Antibody Fv variants against a cysteine-rich small protein from Eubacteriales

The target was a cysteine-rich small protein from Eubacteriales, or one domain of it: MKTQTENFKFFSHKDCEFFPCHKVKNPDDFNCLFCYCPLYALGDKCGGNFKYTENGIKDCSDCMIPHTRKAFDYITAHFDQIKELAQKK

Starting Fv, with the heavy chain (HC) and light chain (LC) each numbered sequentially: VH: EVQLLESGGGLVQPGGSLRLSCAASGFTFDDYLMSWVRQAPGKGLEWVSSIFPDLDNEYYADSVKGRFTISRDNSKNTLYLQMNSLRAEDTAVYYCARNNGPLGSFQSPMDVWGQGTTVTVSS VL: QAVLTQPASLSASPGASASLTCTLRSGFKVSLEDIYWYQQKPGSPPQYLLRYDASNDKQQGSGVPSRFSGSKDASANAGILLISGLQSEDEADYYCMITDSNTNVFGGGTKLTVL

In silico complex, binder last:
Amino acid sequence: MKTQTENFKFFSHKDCEFFPCHKVKNPDDFNCLFCYCPLYALGDKCGGNFKYTENGIKDCSDCMIPHTRKAFDYITAHFDQIKELAQKK
Amino acid sequence: EVQLLESGGGLVQPGGSLRLSCAASGFTFDDYLMSWVRQAPGKGLEWVSSIFPDLDNEYYADSVKGRFTISRDNSKNTLYLQMNSLRAEDTAVYYCARNNGPLGSFQSPMDVWGQGTTVTVSS
Amino acid sequence: QAVLTQPASLSASPGASASLTCTLRSGFKVSLEDIYWYQQKPGSPPQYLLRYDASNDKQQGSGVPSRFSGSKDASANAGILLISGLQSEDEADYYCMITDSNTNVFGGGTKLTVL
Repeated sequence: MKTQTENFKFFSHKDCEFFPCHKVKNPDDFNCLFCYCPLYALGDKCGGNFKYTENGIKDCSDCMIPHTRKAFDYITAHFDQIKELAQKK
Repeated sequence: EVQLLESGGGLVQPGGSLRLSCAASGFTFDDYLMSWVRQAPGKGLEWVSSIFPDLDNEYYADSVKGRFTISRDNSKNTLYLQMNSLRAEDTAVYYCARNNGPLGSFQSPMDVWGQGTTVTVSS
Repeated sequence: QAVLTQPASLSASPGASASLTCTLRSGFKVSLEDIYWYQQKPGSPPQYLLRYDASNDKQQGSGVPSRFSGSKDASANAGILLISGLQSEDEADYYCMITDSNTNVFGGGTKLTVL
């Protein structure tokens, strides 16, 4: 059943001491809902703007995907890939 | 299909200004990072500027910071480059390009290019 | 000091293979980078060829023949565009690109001559 609004797709945590934790032009559009991005676990298959450090650590400090208004739809479209990683073996 | 068409190039004196436009069609414009890339006569490609589709973040090459302003109007499917304080070294063909990555990721190919518009800065 | 260095020119015969190198400056490691390749023919805009990513997977551009492929030479800190079965229409300028933070950086380009 459809909701009247889509507030579940966006959350701006303006009281966060790090808000906005990225340099942005429009802070009112900065999404905090997936502050700890679930796509991190997908490594290089997340489609985001990441680099690997020399030690092999995925560095997402320049990535804005989780902070967009469209982030909910993009991230939740990857639930099957994330679910596969979390399966009990 | 997916098309980009630049306009607004021309001849301008040093210190002058021009505004370039890029009309986009055949795709959902506000889903993509859009870029300007230039090529001076007989030279290679130089990235100039990009603008994020969401949040409107703007990014510039050091050579143009403070002089050029990238912008977009998603309601008109149009990308802009306002060029001020033009110098002879800004003489180039200016290409509009689409970065094909999810939600405007910079880790993405420039998979569609316009034909370019020529800017000549000369006394 | 240029971030990406490409040889200015390269010649090869029809039917042969060409390897175009893109050497990263100290401070970058090719094994950690996505390397993008573009072709530009005279009088035309660039066209995207392929990406050879940090996991050594290739993503081919639309309509780009499979005889274009990528690799990396970690000891030379270089990305490589391999063109097999060279045809006369492959004569063009070739550019590599990487992303550095929120910028794109192109190499200087290699003019490939097929003779």

None of these binders was made or tested; all structures and binding effects are predictions.

The first mutant combined HC D54→E in CDR-H2 with HC Q107→S in CDR-H3, which seemed not to matter for predicted binding. The longer glutamate kept the contacts with target T68 and R69 and also reached K70. The serine hydrogen-bonded to target N49 but gave up glutamine's contacts with G48 and the F50 backbone. Gains and losses may have cancelled, and the starting design was retained.

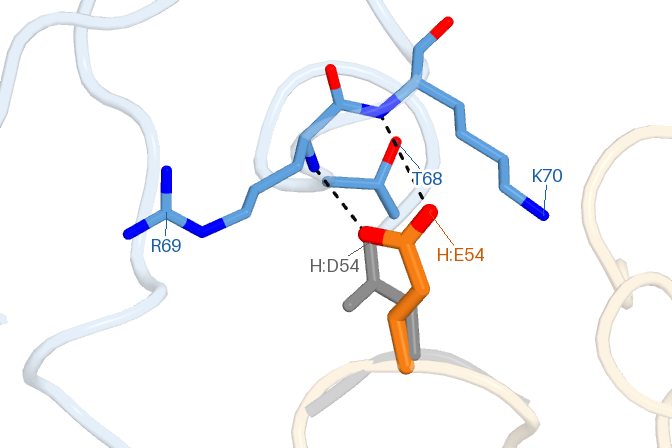
HC D54→E beside target T68, R69 and K70, with the old side chain gray, the new one orange and target residues blue. Dashes in these pictures mark polar contacts in a single prediction; the discussion ignores those that don't recur across predictions.

Once HC D30→G was in CDR-H1, predicted affinity was far lower. The aspartate had only grazed target K70, and the mutant could not be placed reliably on the target, so contacts did not explain the drop. Glycine may have loosened the loop. The swap was discarded.

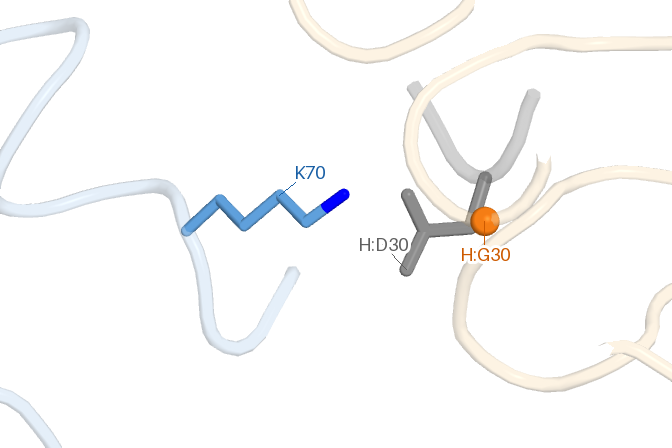
HC D30→G near target K70.

Upon LC D57→S in CDR-L2 and LC N102→D in CDR-L3, the complex was predicted to form far less readily. LC D57 had made a salt bridge with target K45, while LC N102 had hydrogen-bonded to target N49 and rested against D62. No dependable model of the complex emerged. A new carboxylate beside target D62 could have been repelled, although the two swaps were not separated here. Neither was kept.

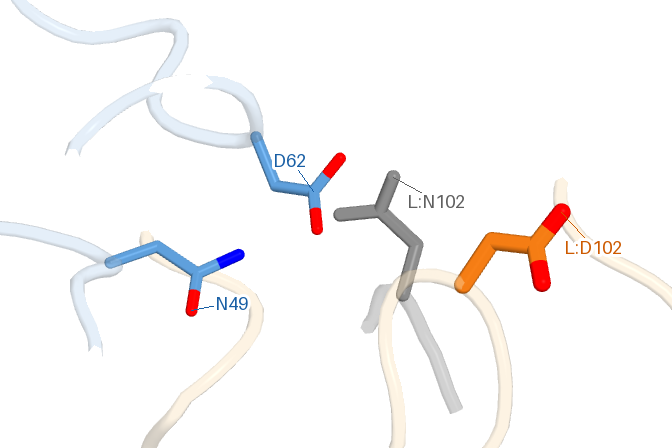
LC N102→D with target N49 and D62.

Binding was computed for HC D54→K with HC P102→L, a pair that hurt it badly. HC D54 had touched target T68 and hydrogen-bonded to the R69 backbone, and the CDR-H3 proline had sat against target G47, I65 and Y74. The mutant's placement was uncertain. Lysine may have been unwelcome near target R69 and K70, or leucine may have fitted the proline's site poorly. Both were dropped.

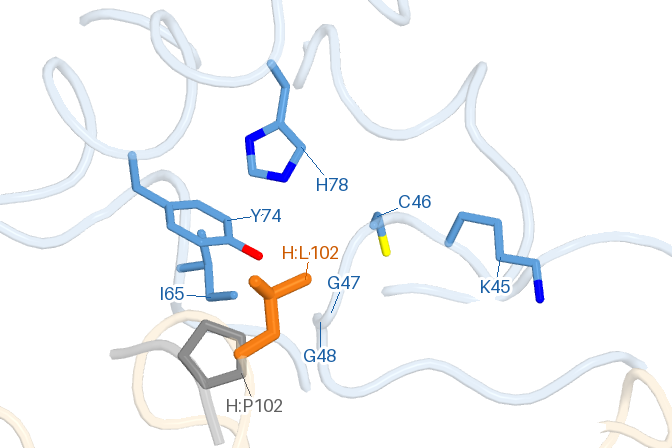
HC P102→L, overlaid on the earlier design's pose, among target residues including G47, I65 and Y74.

With LC L32→Y in CDR-L1, the mutant was predicted to rank above the starting design as a binder. Leucine had leaned on target Y52. Tyrosine kept that contact and extended to target G56, hydrogen-bonding to its backbone, which suggested that a longer side chain with a polar tip suited this strand. Nearby contacts also shifted, and LC E33 lost its salt bridge with target K51. This became the best design so far.

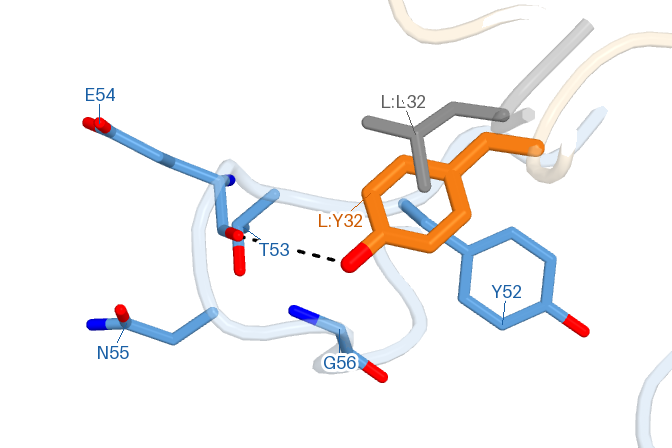
LC L32→Y alongside target Y52 through G56.

HC S105→N in CDR-H3 seemed to help predicted binding. In the best design so far, serine had hydrogen-bonded only to the backbone of target G47. Asparagine bonded to the backbones of target G47, G48 and N49 and also touched I65. Glycines leave the main chain accessible, and an amide that both donates and accepts hydrogen bonds probably matched this loop well. The swap was carried forward.

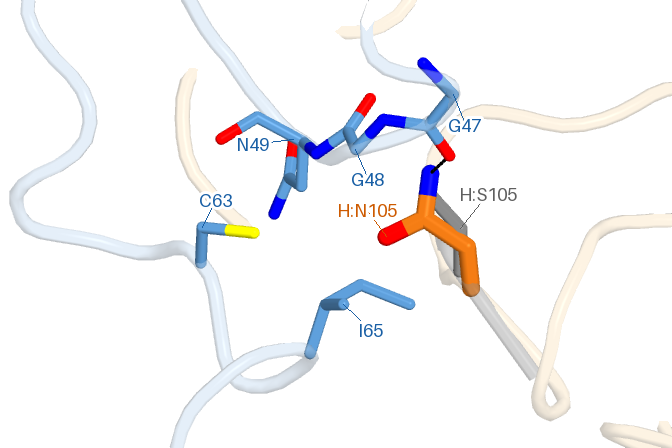
HC S105→N with target G47, G48, N49, C63 and I65.

Once LC S55→L was in CDR-L2, expected affinity fell sharply. The serine had hydrogen-bonded to target D44, and the mutant had no trustworthy bound arrangement. Leucine cannot make that bond, and its nonpolar bulk was probably a poor neighbor for a carboxylate. Serine stayed.

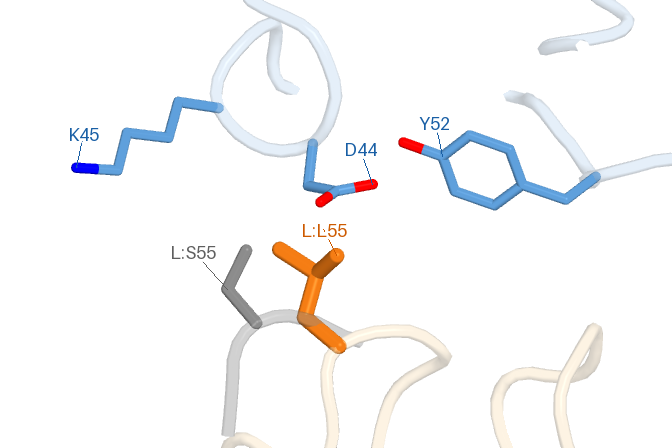
LC S55→L near target D44, K45 and Y52.

Upon HC F52→L and HC N57→H, both in CDR-H2, the complex was expected to form more readily. Phenylalanine had covered target M64 and T68; leucine touched only M64, while HC L55 took up contact with T68. Histidine preserved asparagine's hydrogen bond to the target K23 backbone and added contact with M64. A better fit around this methionine may have been responsible, but neither swap could be credited alone. Both joined the best design so far.

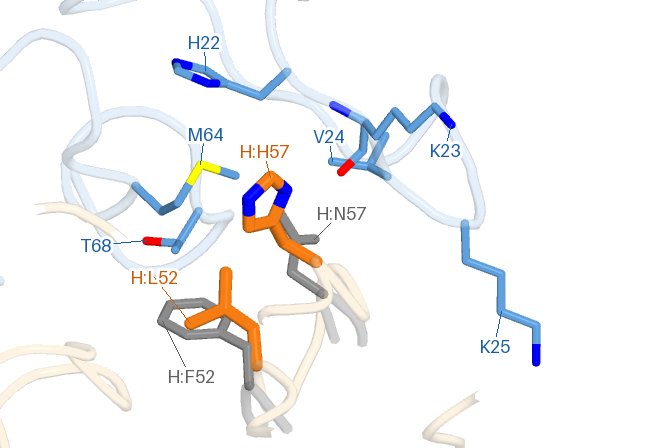
HC F52→L and HC N57→H with target H22 through K25, M64 and T68.

Binding was modelled for LC S55→A with LC S101→T, which together weakened it greatly. LC S55 had hydrogen-bonded to target D44. LC S101, in CDR-L3, had bonded to target D62 and, through its own backbone, to N49. The new contacts could not be established. Loss of the LC S55 hydroxyl would fit the earlier leucine result, but threonine's extra methyl could also have interfered. The pair was set aside.

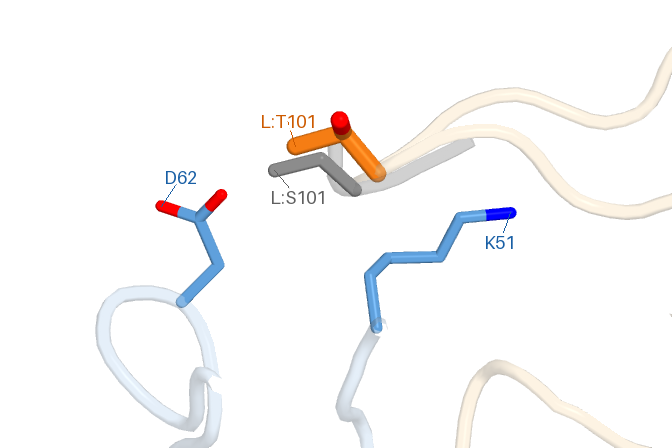
LC S101→T beside target K51 and D62.

With HC P102→I, the mutant ranked below the best design so far in predicted binding. Proline had lain against target G47 and Y74, whereas isoleucine met only Y74, and HC D56 lost its salt bridge with target K25. The compact ring may have held CDR-H3 in shape, which would also fit the earlier mutant with leucine here. Proline was retained.

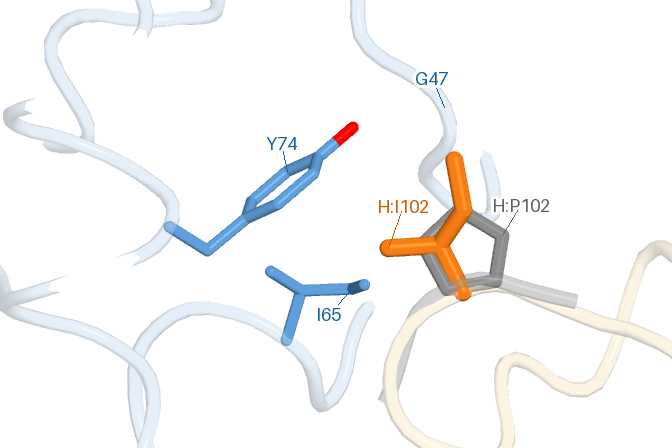
HC P102→I with target G47, I65 and Y74.

LC D57→N seemed to make little difference to predicted binding. The salt bridge with target K45 disappeared, and asparagine found no lasting partner. That charge pair therefore looked dispensable, hinting that LC N102→D caused the earlier double mutant's drop, though that mutant had serine at LC 57. The swap was not adopted.

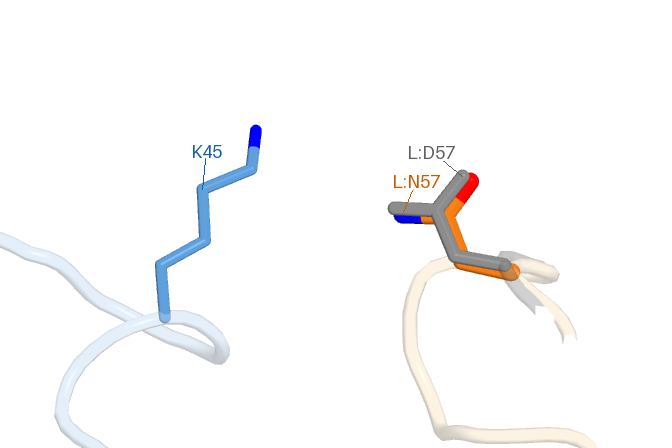
LC D57→N near target K45.

Once LC A54→S was in CDR-L2, computed affinity was much lower. Alanine had rested against target D44, and the mutant gave no convincing complex. Contacts did not explain so large an effect from an added hydroxyl, though space may have been tight. Alanine stayed.

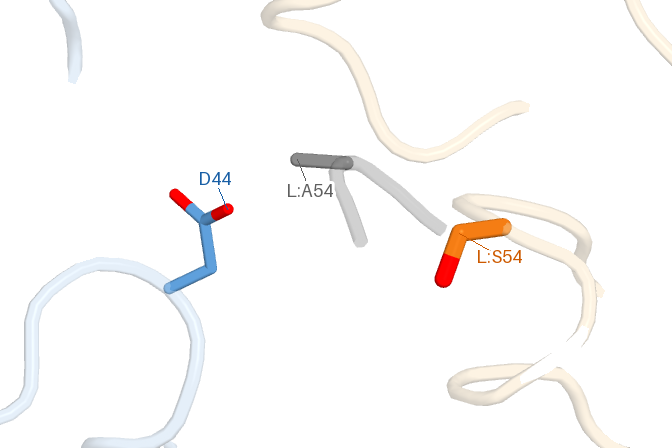
LC A54→S beside target D44, overlaid on the earlier design's pose.

Upon HC L103→Y in CDR-H3, the complex was predicted to form much less readily. Both side chains lay against target K70 and Y74, so the contacts offered no clear cause. The larger, stiffer ring may have suited this helix face less well than leucine did. The swap was rejected.

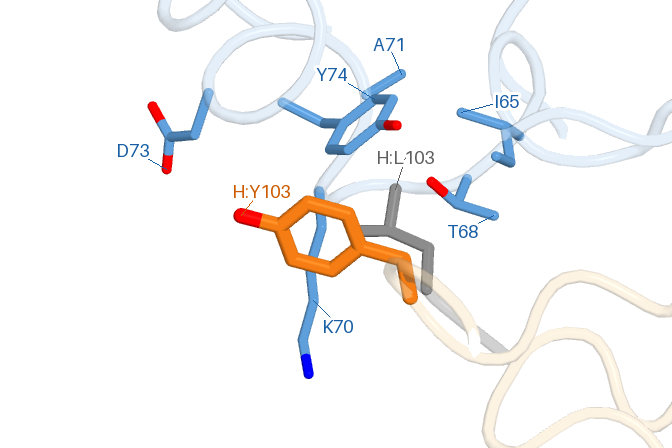
HC L103→Y among target I65, T68, K70, A71, D73 and Y74.

Binding was computed for HC Q107→R, which helped it. Arginine kept glutamine's contact with target N49 and its hydrogen bond to the F50 backbone, and also pressed against F50. Its longer reach probably supplied the gain, since no salt bridge appeared. Serine had been tolerated here alongside HC D54→E, so length looked useful rather than essential. Arginine entered the best design so far.

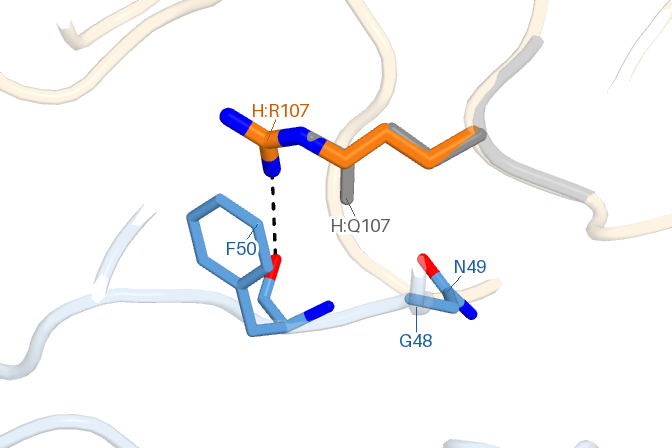
HC Q107→R with target G48, N49 and F50.

With HC N105→G, the mutant was expected to rank below the best design so far as a binder. Asparagine's hydrogen bonds along target G47 to N49 vanished, as did its contact with I65, and glycine made no persistent contact. This supported the inference that the amide anchored that loop, and asparagine was kept.

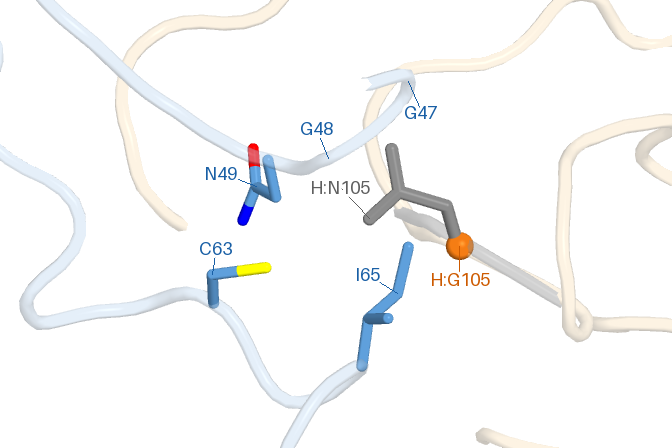
HC N105→G with target G47, G48, N49, C63 and I65.

HC H57→Y seemed not to matter for modelled binding. Tyrosine lost histidine's hydrogen bond to the target K23 backbone but lay against H22, K23 and M64. HC L55 and HC D56 also lost their bonds to target K25. Broader ring contact may have offset the polar losses. Histidine remained.

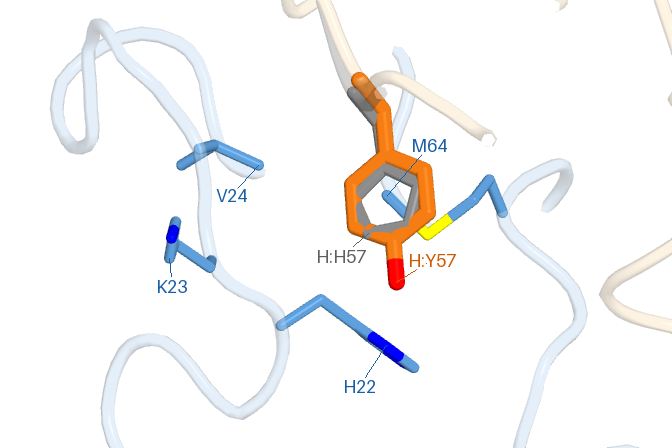
HC H57→Y with target H22, K23, V24 and M64.

The best design overall carried HC F52→L, HC N57→H, HC S105→N, HC Q107→R and LC L32→Y, and was predicted to bind far better than the start: VH: EVQLLESGGGLVQPGGSLRLSCAASGFTFDDYLMSWVRQAPGKGLEWVSSILPDLDHEYYADSVKGRFTISRDNSKNTLYLQMNSLRAEDTAVYYCARNNGPLGNFRSPMDVWGQGTTVTVSS VL: QAVLTQPASLSASPGASASLTCTLRSGFKVSYEDIYWYQQKPGSPPQYLLRYDASNDKQQGSGVPSRFSGSKDASANAGILLISGLQSEDEADYYCMITDSNTNVFGGGTKLTVL

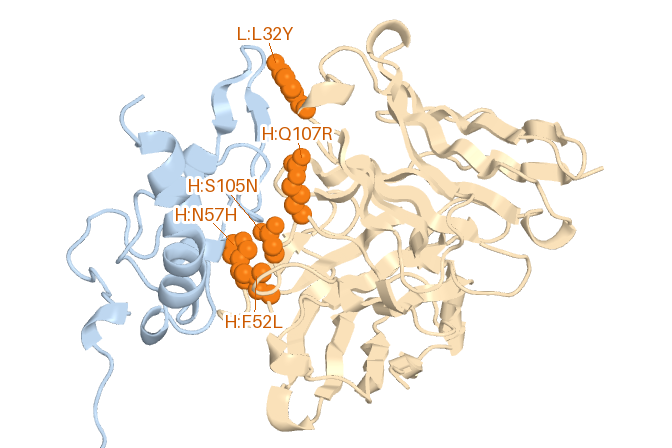
The whole final complex, with the target pale blue, the binder pale orange and side chains that differ from the start as orange spheres.

In the confidently modelled final interface, CDR-H3 held the target's G47 to F50 loop and the helical surface at I65, K70 and Y74. There the predictions favored proline at HC 102, leucine at HC 103, a backbone-bonding amide at HC 105 and a long arginine at HC 107. Around target M64 they favored leucine at HC 52 together with a ring at HC 57, either histidine or tyrosine. On the LC they favored tyrosine at 32, reaching target Y52 and G56, and alanine at 54 with serine at 55 beside target D44. The salt bridge to target K45 appeared optional.

The predictions argued against glycine at HC 30 or HC 105, a branched replacement for HC P102, tyrosine at HC 103, serine at LC 54 and nonpolar side chains at LC 55. Lysine at HC 54, threonine at LC 101 and an acid at LC 102 were also suspect, though each appeared only in a double mutant.